The target is TBCC domain-containing protein 1, and the binder is a 71-residue minibinder.

Target sequence: MYICELVDGLTAHMGDDTAPCDLKIRRCSKSNIYILQPIRNAVIHKCHDTRIVLGPVSGRIRLSECRNTTLVCAARSVVIADCRGLIVHTLTPQRPILVGGRTQGVTLAPLNIHYPRLKHHMAKAQLQSHINMWNRPLHLECGRIREVRFQLPS
Starting binder sequence: MKRFRLEFEGDYLVIYDLIKGVRKFRLDDKKKKKKLMKTLIEVITETLDPEDYEKHIKVYKEVIERMKKLQ

The two are predicted to dock like this:
């Protein structure tokens, strides 16, 4: 699934009994995006001032070059590269990874959404872990690694 | 299925990648430091197995420590 150049818009998809699919969201701004179905791998690139709510990601979700954007999803792996002013509500069994010296103003928080099929989609994405590492992020820069202090959203 | 295997061989780190093949880095090569560290970040960010994920982070830390000793 590919969502590209949505500006000041709304798109919403509700899945049924489908296998996880790949998702790409590129160059969206001032928008609300709801993709409530199992997802395999997701890429969110060059989005700003946008709210993105996804079904469970069985693989990796990567946000790159985004700003002033909110993400809500469960995922096996969360990677945030060269982003500014993100709010990410997640349930993830692996420590979130922040990459690059330009990555700043990232707020991580536990998953805070429910929809009727969520538990079923979590099972299809194989994300039935009681472990949530949302509060244990690592920041990787060339030649450095540090544990980042998390920020709770207000 | 494990995409990555990382091994220290003397003053080298060898990265076995089922997709991209084998890459070998000499730990005292200052000119290749950025490429090595970027490659390790790639390995970490593309690892989906929780046990391998923690192992790869440990390798990243060990590489940093070994590079400091070789300076």
């Amino acid at each position: 699934m590919y969502i590209c150049e949505l500006v000041d818009g709304l798109t919403a998809h509700m899945g049924d009994d489908t296998a996880p699919c790949d998702l790409k969201i590129r160059r969206c701004s001032k928008s609300n995006i709801y993709i409530l179905q199992p997802i395999r791998n997701a890429v969110i690139h060059k989005c700003h001032d946008t709210r993105i709510v996804l079904g469970p990601v069985s693989g990796r979700i990567r946000l790159s070059e985004c700003r002033n954007t909110t993400l809500v999803c469960a995922a096996r792996s969360v990677v945030i590269a060269d982003c500014r002013g993100l709010i990410v509500h997640t349930l993830t069994p692996q420590r979130p990874i922040l990459v690059g010296g330009r990555t700043q103003g990232v707020t991580l928080a536990p998953l805070n959404i429910h929809y009727p099929r969520l538990k079923h989609h979590m099972a299809k994405a194989q994300l039935q872990s009681h472990i949530n590492m949302w509060n244990r992020p690592l920041h990787l820069e060339c030649g450095r690694i540090r544990e980042v202090r998390f920020q709770l959203p207000s | 299925m494990k995409r990555f295997r990382l091994e220290f061989e003397g003053d080298y780190l060898v990265i076995y990648d089922l997709i991209k093949g084998v890459r070998k880095f000499r730990l005292d090569d200052k000119k290749k430091k950025k490429k090595l560290m970027k490659t390790l970040i790639e390995v970490i960010t593309e690892t989906l197995d929780p046990e391998d994920y923690e192992k790869h982070i440990k390798v990243y830390k060990e590489v940093i420590e070994r590079m400091k000793k070789l300076q």

Everything said here about structure, contacts and binding was computed, and nothing was measured.

The first variant put tryptophan in place of Ile44 and methionine in place of Lys61. Ile44, on the binder's first helix, packed against the target's Ile97 and Leu140, two greasy strand residues. Lys61, on the second helix, lay against the target's Ile145. Together the substitutions were predicted to make binding worse, and the starting design remained the current lead. The variant's placement was too uncertain for its new contacts to be read. Tryptophan is much bulkier than isoleucine and may have been too large for the space at position 44, but the pair was not separated.

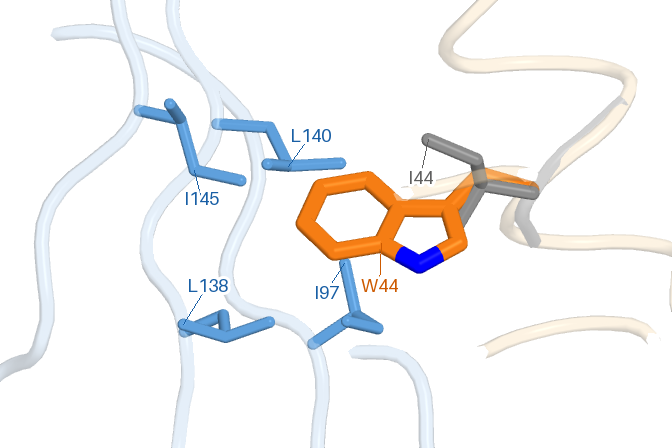
Tryptophan (orange) in place of the binder's Ile44 (gray), laid onto the earlier design's pose, with the target's Ile97, Leu138, Leu140 and Ile145 in blue. Here and below, any dashes link polar atoms that lie close in one sampled model; a bond that most other predictions lack is treated as absent in the text.

Position 44 changed again in the following variant, this time to glutamine, along with methionine in place of Glu54. Ile44 had the same two hydrophobic neighbors as before, while Glu54, on the second helix, made only slight contact with the target's Arg95. This variant, too, was predicted to bind worse than the current lead, which stayed unchanged. No reliable set of new contacts came out of the model. A likely reason is that glutamine brought a polar group to a greasy patch; the loss of a negative charge near Arg95 may also have counted.

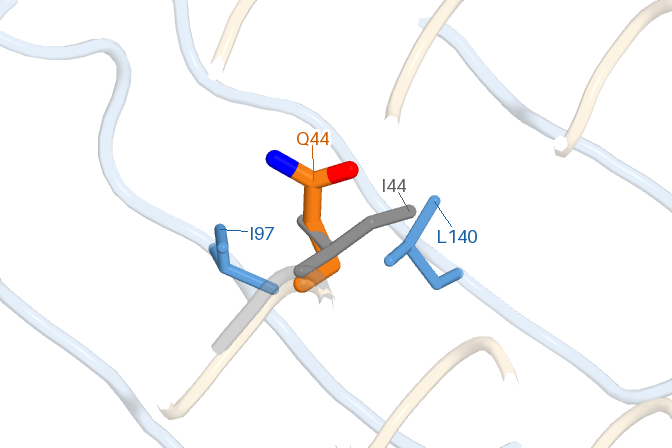
Glutamine in place of the binder's Ile44, with the target's Ile97 and Leu140.

Next came alanine in place of Glu46 and aspartate in place of Tyr60. Glu46, near the end of the first helix, formed a salt bridge with the target's Arg60. Tyr60, on the second helix, packed on Arg144 and Ile145, and its side chain hydrogen-bonded to the target's backbone at Glu141 and Arg144. The combination was predicted to be deleterious, so neither substitution was kept. The pose could not be trusted in detail, but alanine has no charge to offer Arg60, and aspartate has no aromatic ring to cover Ile145. Either loss could explain the result.

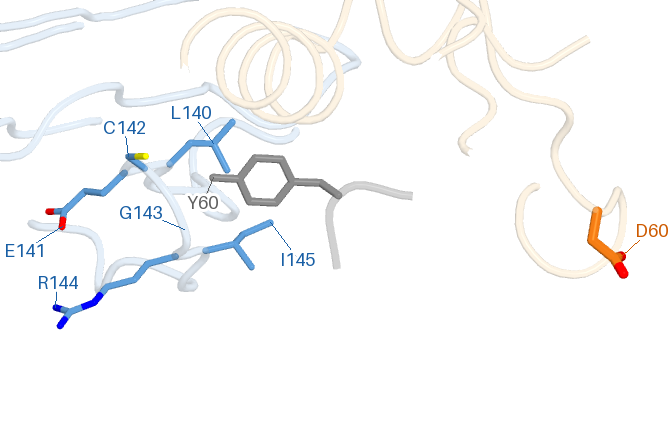
Aspartate in place of the binder's Tyr60, laid onto the earlier design's pose, with the target's Leu140, Glu141, Cys142, Gly143, Arg144 and Ile145.

Methionine in place of Thr45 was then paired with isoleucine in place of Tyr60. Thr45, on the first helix, made a hydrogen bond through its backbone to the target's Arg60 and packed on Val79. Tyr60 still had the packing and hydrogen bonds just described. Predicted binding was worse again, and the current lead held. The model gave no dependable view of the new contacts. Isoleucine is hydrophobic but cannot form tyrosine's side-chain hydrogen bonds, which probably hurt; the part played by methionine remained unclear.

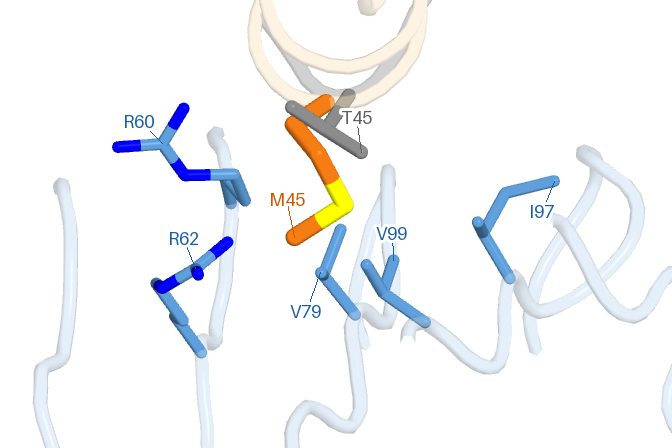
Methionine in place of the binder's Thr45, laid onto the earlier design's pose, with the target's Arg60, Arg62, Val79, Ile97 and Val99.

The next pair was valine in place of Ile44 and asparagine in place of Glu46. These residues packed on the target's Ile97 and Leu140 and bridged to its Arg60, respectively. The variant was predicted to bind worse than the current lead and was set aside. Its new contacts were not resolved with any certainty. Asparagine is close to glutamate in character but uncharged, so the salt bridge could not survive; valine is slightly smaller than isoleucine and may have filled the greasy patch less well.

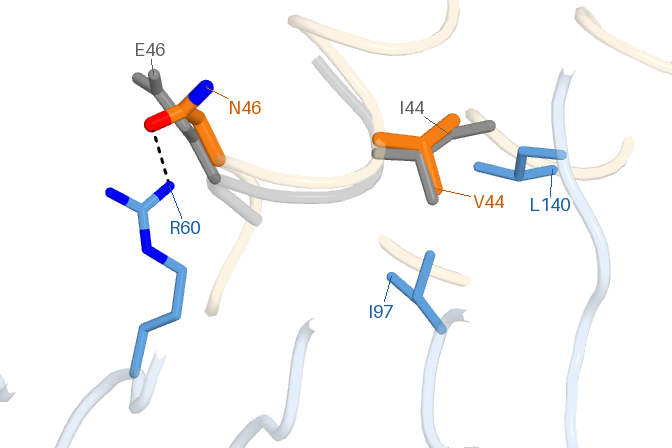
Valine in place of Ile44 and asparagine in place of Glu46 on the binder, with the target's Arg60, Ile97 and Leu140.

Leucine in place of Ile41 came together with alanine in place of Lys61. Ile41, on the first helix, packed on the target's Val99 and Leu140, and Lys61 lay along Ile145. This was another change predicted to be deleterious, and the current lead was still the starting design. The interface of the variant could not be read with confidence. Alanine is too short to cover much of Ile145, which may have mattered. Leucine is as hydrophobic as isoleucine, differing mainly in shape, so its share of the loss was uncertain.

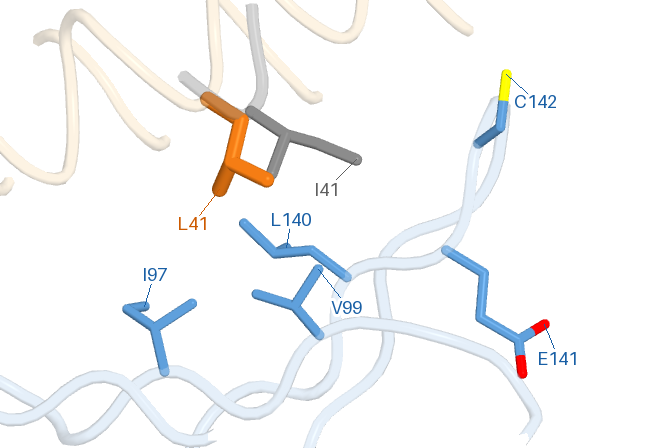
Leucine in place of the binder's Ile41, with the target's Ile97, Val99, Leu140, Glu141 and Cys142.

Tyrosine in place of Met37 and arginine in place of Lys61 followed. Met37, on the first helix, packed on the target's Cys142 and Gly143, in a loop; Lys61 packed on Ile145. This variant was predicted to bind far better, and it became the current lead, carrying both Tyr37 and Arg61 forward. Tyr37 touched the same two loop residues as methionine had, and Arg61 kept its contact with Ile145 despite lying close to the like-charged Arg95. Ile64 gained a contact with Ile145, while Tyr60 lost its packing on Arg144. The broad aromatic ring of Tyr37 may have suited the small loop residues, though the two substitutions were never tested apart.

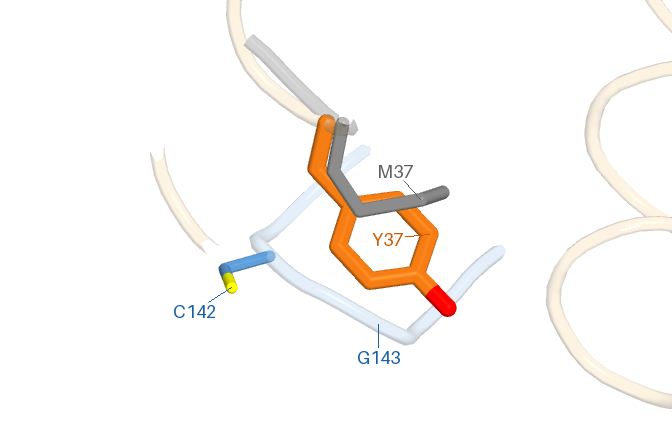
Tyrosine in place of the binder's Met37, with the target's Cys142 and Gly143.

Against this new lead, methionine returned in place of Tyr37, and arginine was placed at Tyr53. Tyr37 packed on Cys142 and Gly143. Tyr53, on the second helix, packed on the target's Gln94, Arg95 and Ile97, with a side-chain hydrogen bond to the backbone of Arg95. Taken together, the changes were predicted to be neutral, and the current lead was retained. Met37 kept both loop contacts. Arg53 gained hydrogen bonds to Ser77 and Gln94 and held the one to the Arg95 backbone, but Ile44 lost Ile97 and Ile64 lost Ile145. Gains and losses may have cancelled, with arginine's capacity for hydrogen bonding on the credit side.

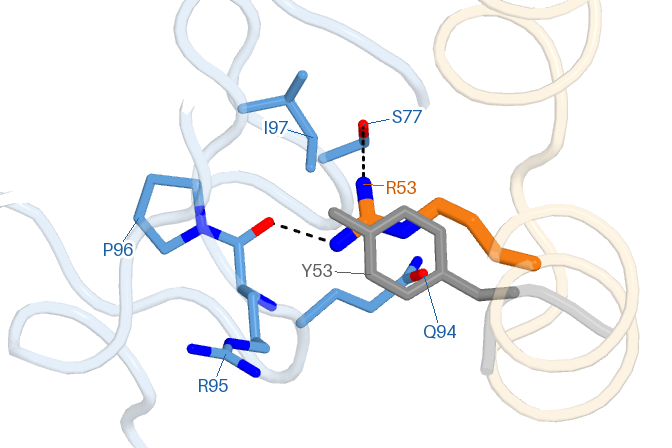
Arginine in place of the binder's Tyr53, with the target's Ser77, Gln94, Arg95, Pro96 and Ile97.

Leucine was tried again in place of Ile41, now with aspartate in place of Leu48. Ile41 packed on Val99 and Leu140; Leu48, in the loop between the helices, packed on the target's Gly59. Predicted binding became far worse, and the current lead did not change. No trustworthy contacts could be assigned to the variant. Aspartate replaced a greasy side chain with a charged one, a plausible cause of much of the damage, although leucine at position 41 had also been part of an earlier unfavorable pair.

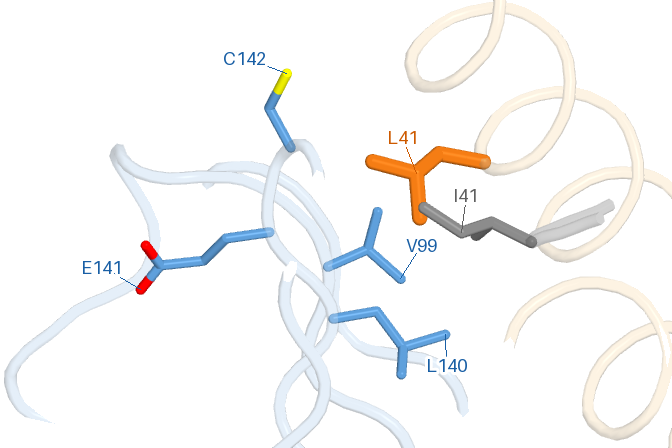
Leucine in place of the binder's Ile41, with the target's Val99, Leu140, Glu141 and Cys142.

Isoleucine in place of Thr45 was combined with glutamine in place of Tyr53. Thr45 made its backbone hydrogen bond to Arg60 and packed on Val79, while Tyr53 covered Gln94, Arg95 and Ile97 and hydrogen-bonded to the backbone of Arg95. The pair was predicted to be beneficial, and the current lead now carried Ile45 and Gln53 as well as Tyr37 and Arg61. Ile45 kept the backbone hydrogen bond and packed on both Val79 and Val99. Gln53 touched only Gln94, a smaller footprint than tyrosine's. Elsewhere, Leu48 gained a backbone hydrogen bond to Gln94, and Pro50 reached Pro93. The added hydrophobic surface of Ile45 beside two valines is the likelier source of the gain, but this was not isolated.

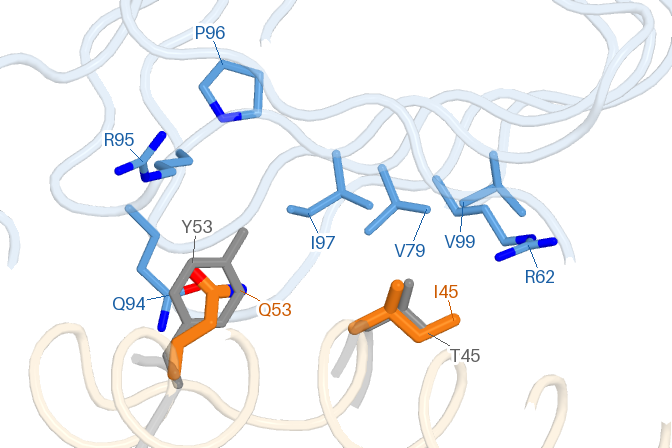
Isoleucine in place of Thr45 and glutamine in place of Tyr53 on the binder, with the target's Arg62, Val79, Gln94, Arg95, Pro96, Ile97 and Val99.

Isoleucine then replaced Val22, and methionine replaced Tyr37. Val22 sat on a binder strand and had no steady contact with the target; Tyr37 packed on Cys142 and Gly143. The variant was predicted to bind far worse, leaving the current lead in place. Met37 still touched both loop residues, but Tyr60 lost its packing on Leu140 and Ile41 lost Glu141. Since Val22 was away from the interface, the loss of the tyrosine ring is the more natural suspect, yet the contacts alone do not explain so large a drop.

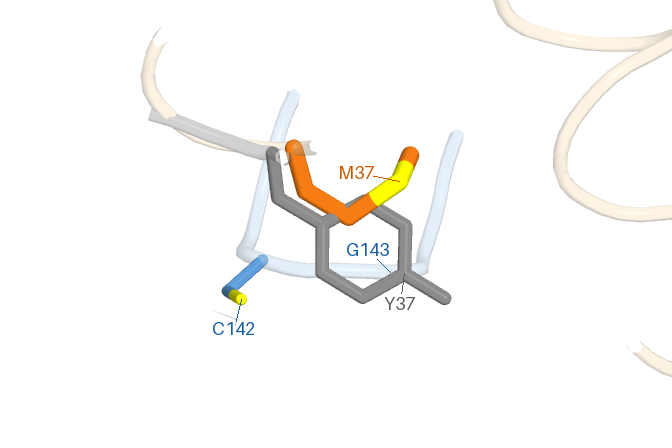
Methionine in place of the binder's Tyr37, with the target's Cys142 and Gly143.

Two second-helix positions changed next: threonine in place of Ile57, which packed on the target's Leu138, and tryptophan in place of Ile64, which packed on Gly143, Arg144 and Ile145. The outcome was a predicted large loss of binding, and the current lead stood. Thr57 still touched Leu138, but Trp64 no longer reached Ile145. The loop's backbone hydrogen bond from Thr47 to Gln94 also disappeared, as did Pro50's contact with Pro93. Tryptophan's bulk may have disturbed the fit, and threonine's more polar side chain may have weakened the contact with Leu138.

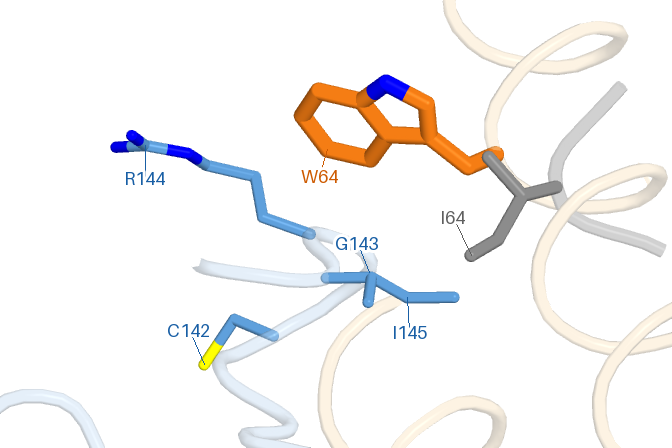
Tryptophan in place of the binder's Ile64, with the target's Cys142, Gly143, Arg144 and Ile145.

Glutamate in place of Gln53 came with methionine in place of Ile64. In the current lead, Gln53 packed on Gln94, and Ile64 touched Gly143, Arg144 and Ile145. These substitutions were predicted to be strongly deleterious, and neither was adopted. The model did not settle on a clear arrangement. Methionine is hydrophobic but more flexible than isoleucine, which may have cost some fit; why the loss was so large could not be told.

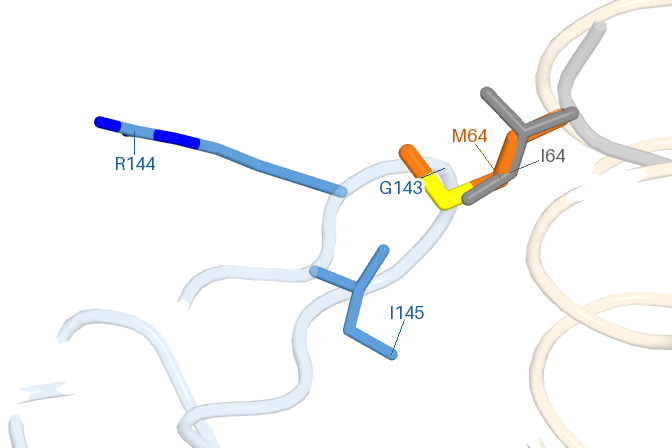
Methionine in place of the binder's Ile64, laid onto the earlier design's pose, with the target's Gly143, Arg144 and Ile145.

Lysine in place of Thr47 was tested with aspartate in place of Glu54. Thr47, in the loop, contributed a backbone hydrogen bond to Gln94. Glu54 now packed on Arg95 and formed a salt bridge with it. The result was predicted to be worse than the current lead, which was kept. Lys47 preserved the backbone hydrogen bond, but Asp54 made only marginal contact with Arg95, and the salt bridge was gone. Aspartate carries the same charge on a shorter side chain, so reach was probably the problem.

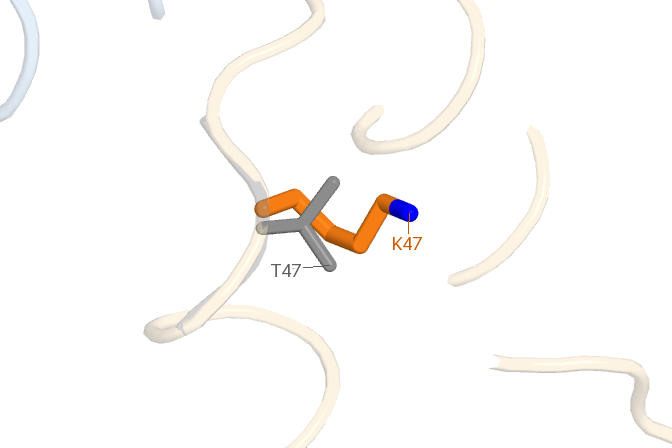
Lysine in place of the binder's Thr47, with no target residue close enough to be drawn.

The next variant had glutamine in place of Tyr37 and valine in place of Leu48. Tyr37 rested on Cys142 and Gly143, and Leu48 made a backbone hydrogen bond to Gln94. Binding was predicted to fall far below that of the current lead, so both original residues stayed. The new contacts were left undetermined. Glutamine lacks tyrosine's aromatic ring, a reasonable explanation for part of the loss, while the effect of the smaller valine could not be separated.

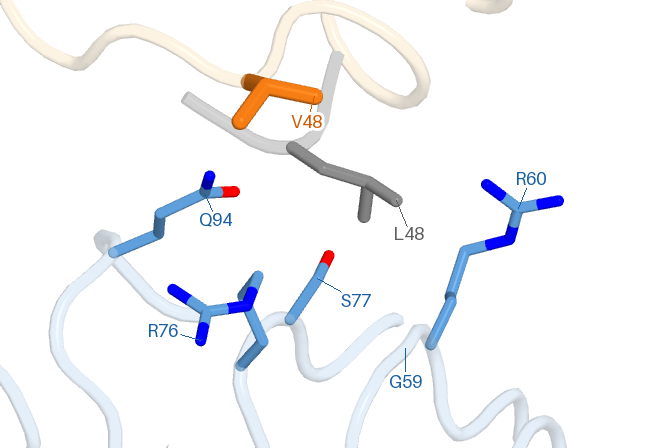
Valine in place of the binder's Leu48, with the target's Gly59, Arg60, Arg76, Ser77 and Gln94.

Arginine in place of Leu48 was joined by serine in place of Tyr60. Leu48 still offered its backbone hydrogen bond to Gln94. Tyr60 packed on Leu140 and Ile145, with side-chain hydrogen bonds to the backbone of Glu141 and Gly143. This variant was predicted to bind far worse, and the current lead persisted. Its pose was too unsettled to interpret closely. Serine retains a hydroxyl but not the ring, so the lost hydrophobic cover over Leu140 and Ile145 probably mattered; a positive charge at position 48 may have added to the harm.

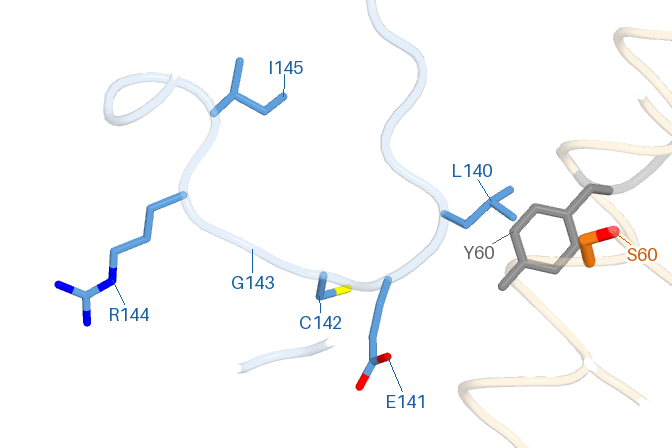
Serine in place of the binder's Tyr60, with the target's Leu140, Glu141, Cys142, Gly143, Arg144 and Ile145.

Aspartate in place of Glu46 and phenylalanine in place of Pro50 were then introduced. Glu46 held its salt bridge with Arg60, and Pro50, at the start of the second helix, packed on Pro93 and Gln94. The two substitutions were predicted to be neutral overall, and the current lead was not replaced. Asp46 kept the salt bridge. Phe50 exchanged Pro93 for Met133 while still touching Gln94, and Gln53 gained a hydrogen bond to Gln94 as Leu48 lost its own. The retained negative charge at position 46 likely helped to limit any loss.

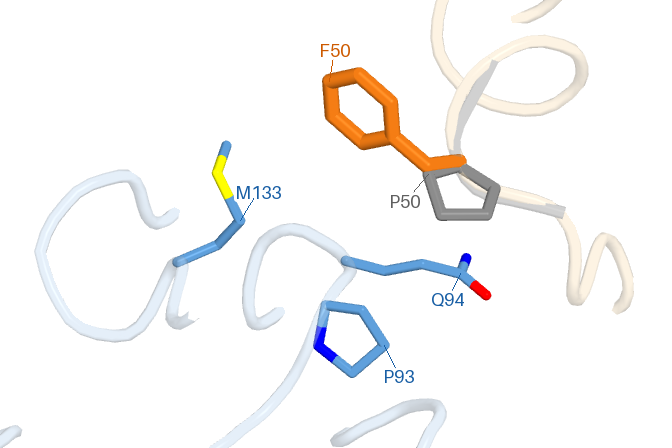
Phenylalanine in place of the binder's Pro50, with the target's Pro93, Gln94 and Met133.

The best design overall was therefore the one with Tyr37, Ile45, Gln53 and Arg61, predicted to bind far better than the starting design.

Final binder sequence: MKRFRLEFEGDYLVIYDLIKGVRKFRLDDKKKKKKLYKTLIEVIIETLDPEDQEKHIKVYREVIERMKKLQ

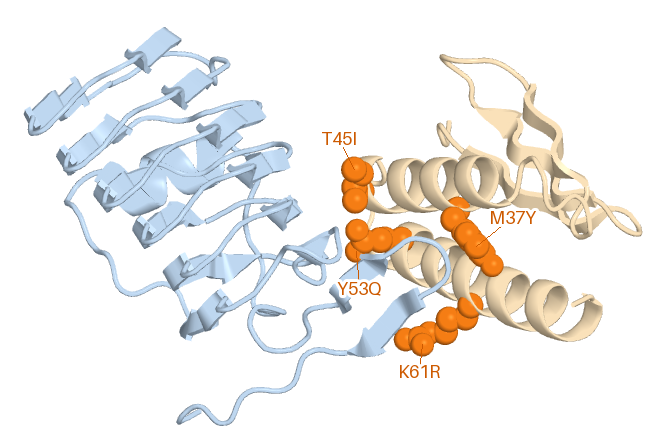
The whole final complex, with the target in pale blue, the binder in pale orange, and the side chains that differ from the start as orange spheres.

For this target, the predictions favored a first helix with a hydrophobic face. Isoleucine at 41 and 44 suited the greasy strand residues around Leu140, and every replacement tried there belonged to a losing pair, whether larger, smaller, polar or merely reshaped. Isoleucine at 45 appeared useful beside Val79 and Val99. Tyrosine at 37 looked like the best choice over Cys142 and Gly143, with some doubt: going back to methionine was neutral in one pairing and strongly unfavorable in another.

Charge seemed to matter at two places. Position 46 favored an acid facing Arg60: alanine and asparagine appeared in worse variants, aspartate in a neutral one. Position 54 favored glutamate, long enough to reach Arg95.

On the second helix, tyrosine at 60 combined a ring over hydrophobic residues with hydrogen bonds to the target's backbone, and no substitute offered both. Isoleucine at 57 and 64 was best left alone. At 61, a long, positively charged side chain lying along Ile145 was favored over methionine or alanine. Position 53 was more tolerant, accepting glutamine or arginine, though glutamate came with a large loss.

In the connecting loop, leucine at 48 deserved protection, since aspartate, valine and arginine all appeared in much worse variants. The main things to avoid were polar groups against the strand hydrophobics, oversized side chains at 44 and 64, and loss of the acids facing Arg60 and Arg95. Because every variant changed two residues at once, these preferences are best read as leads for single-substitution tests.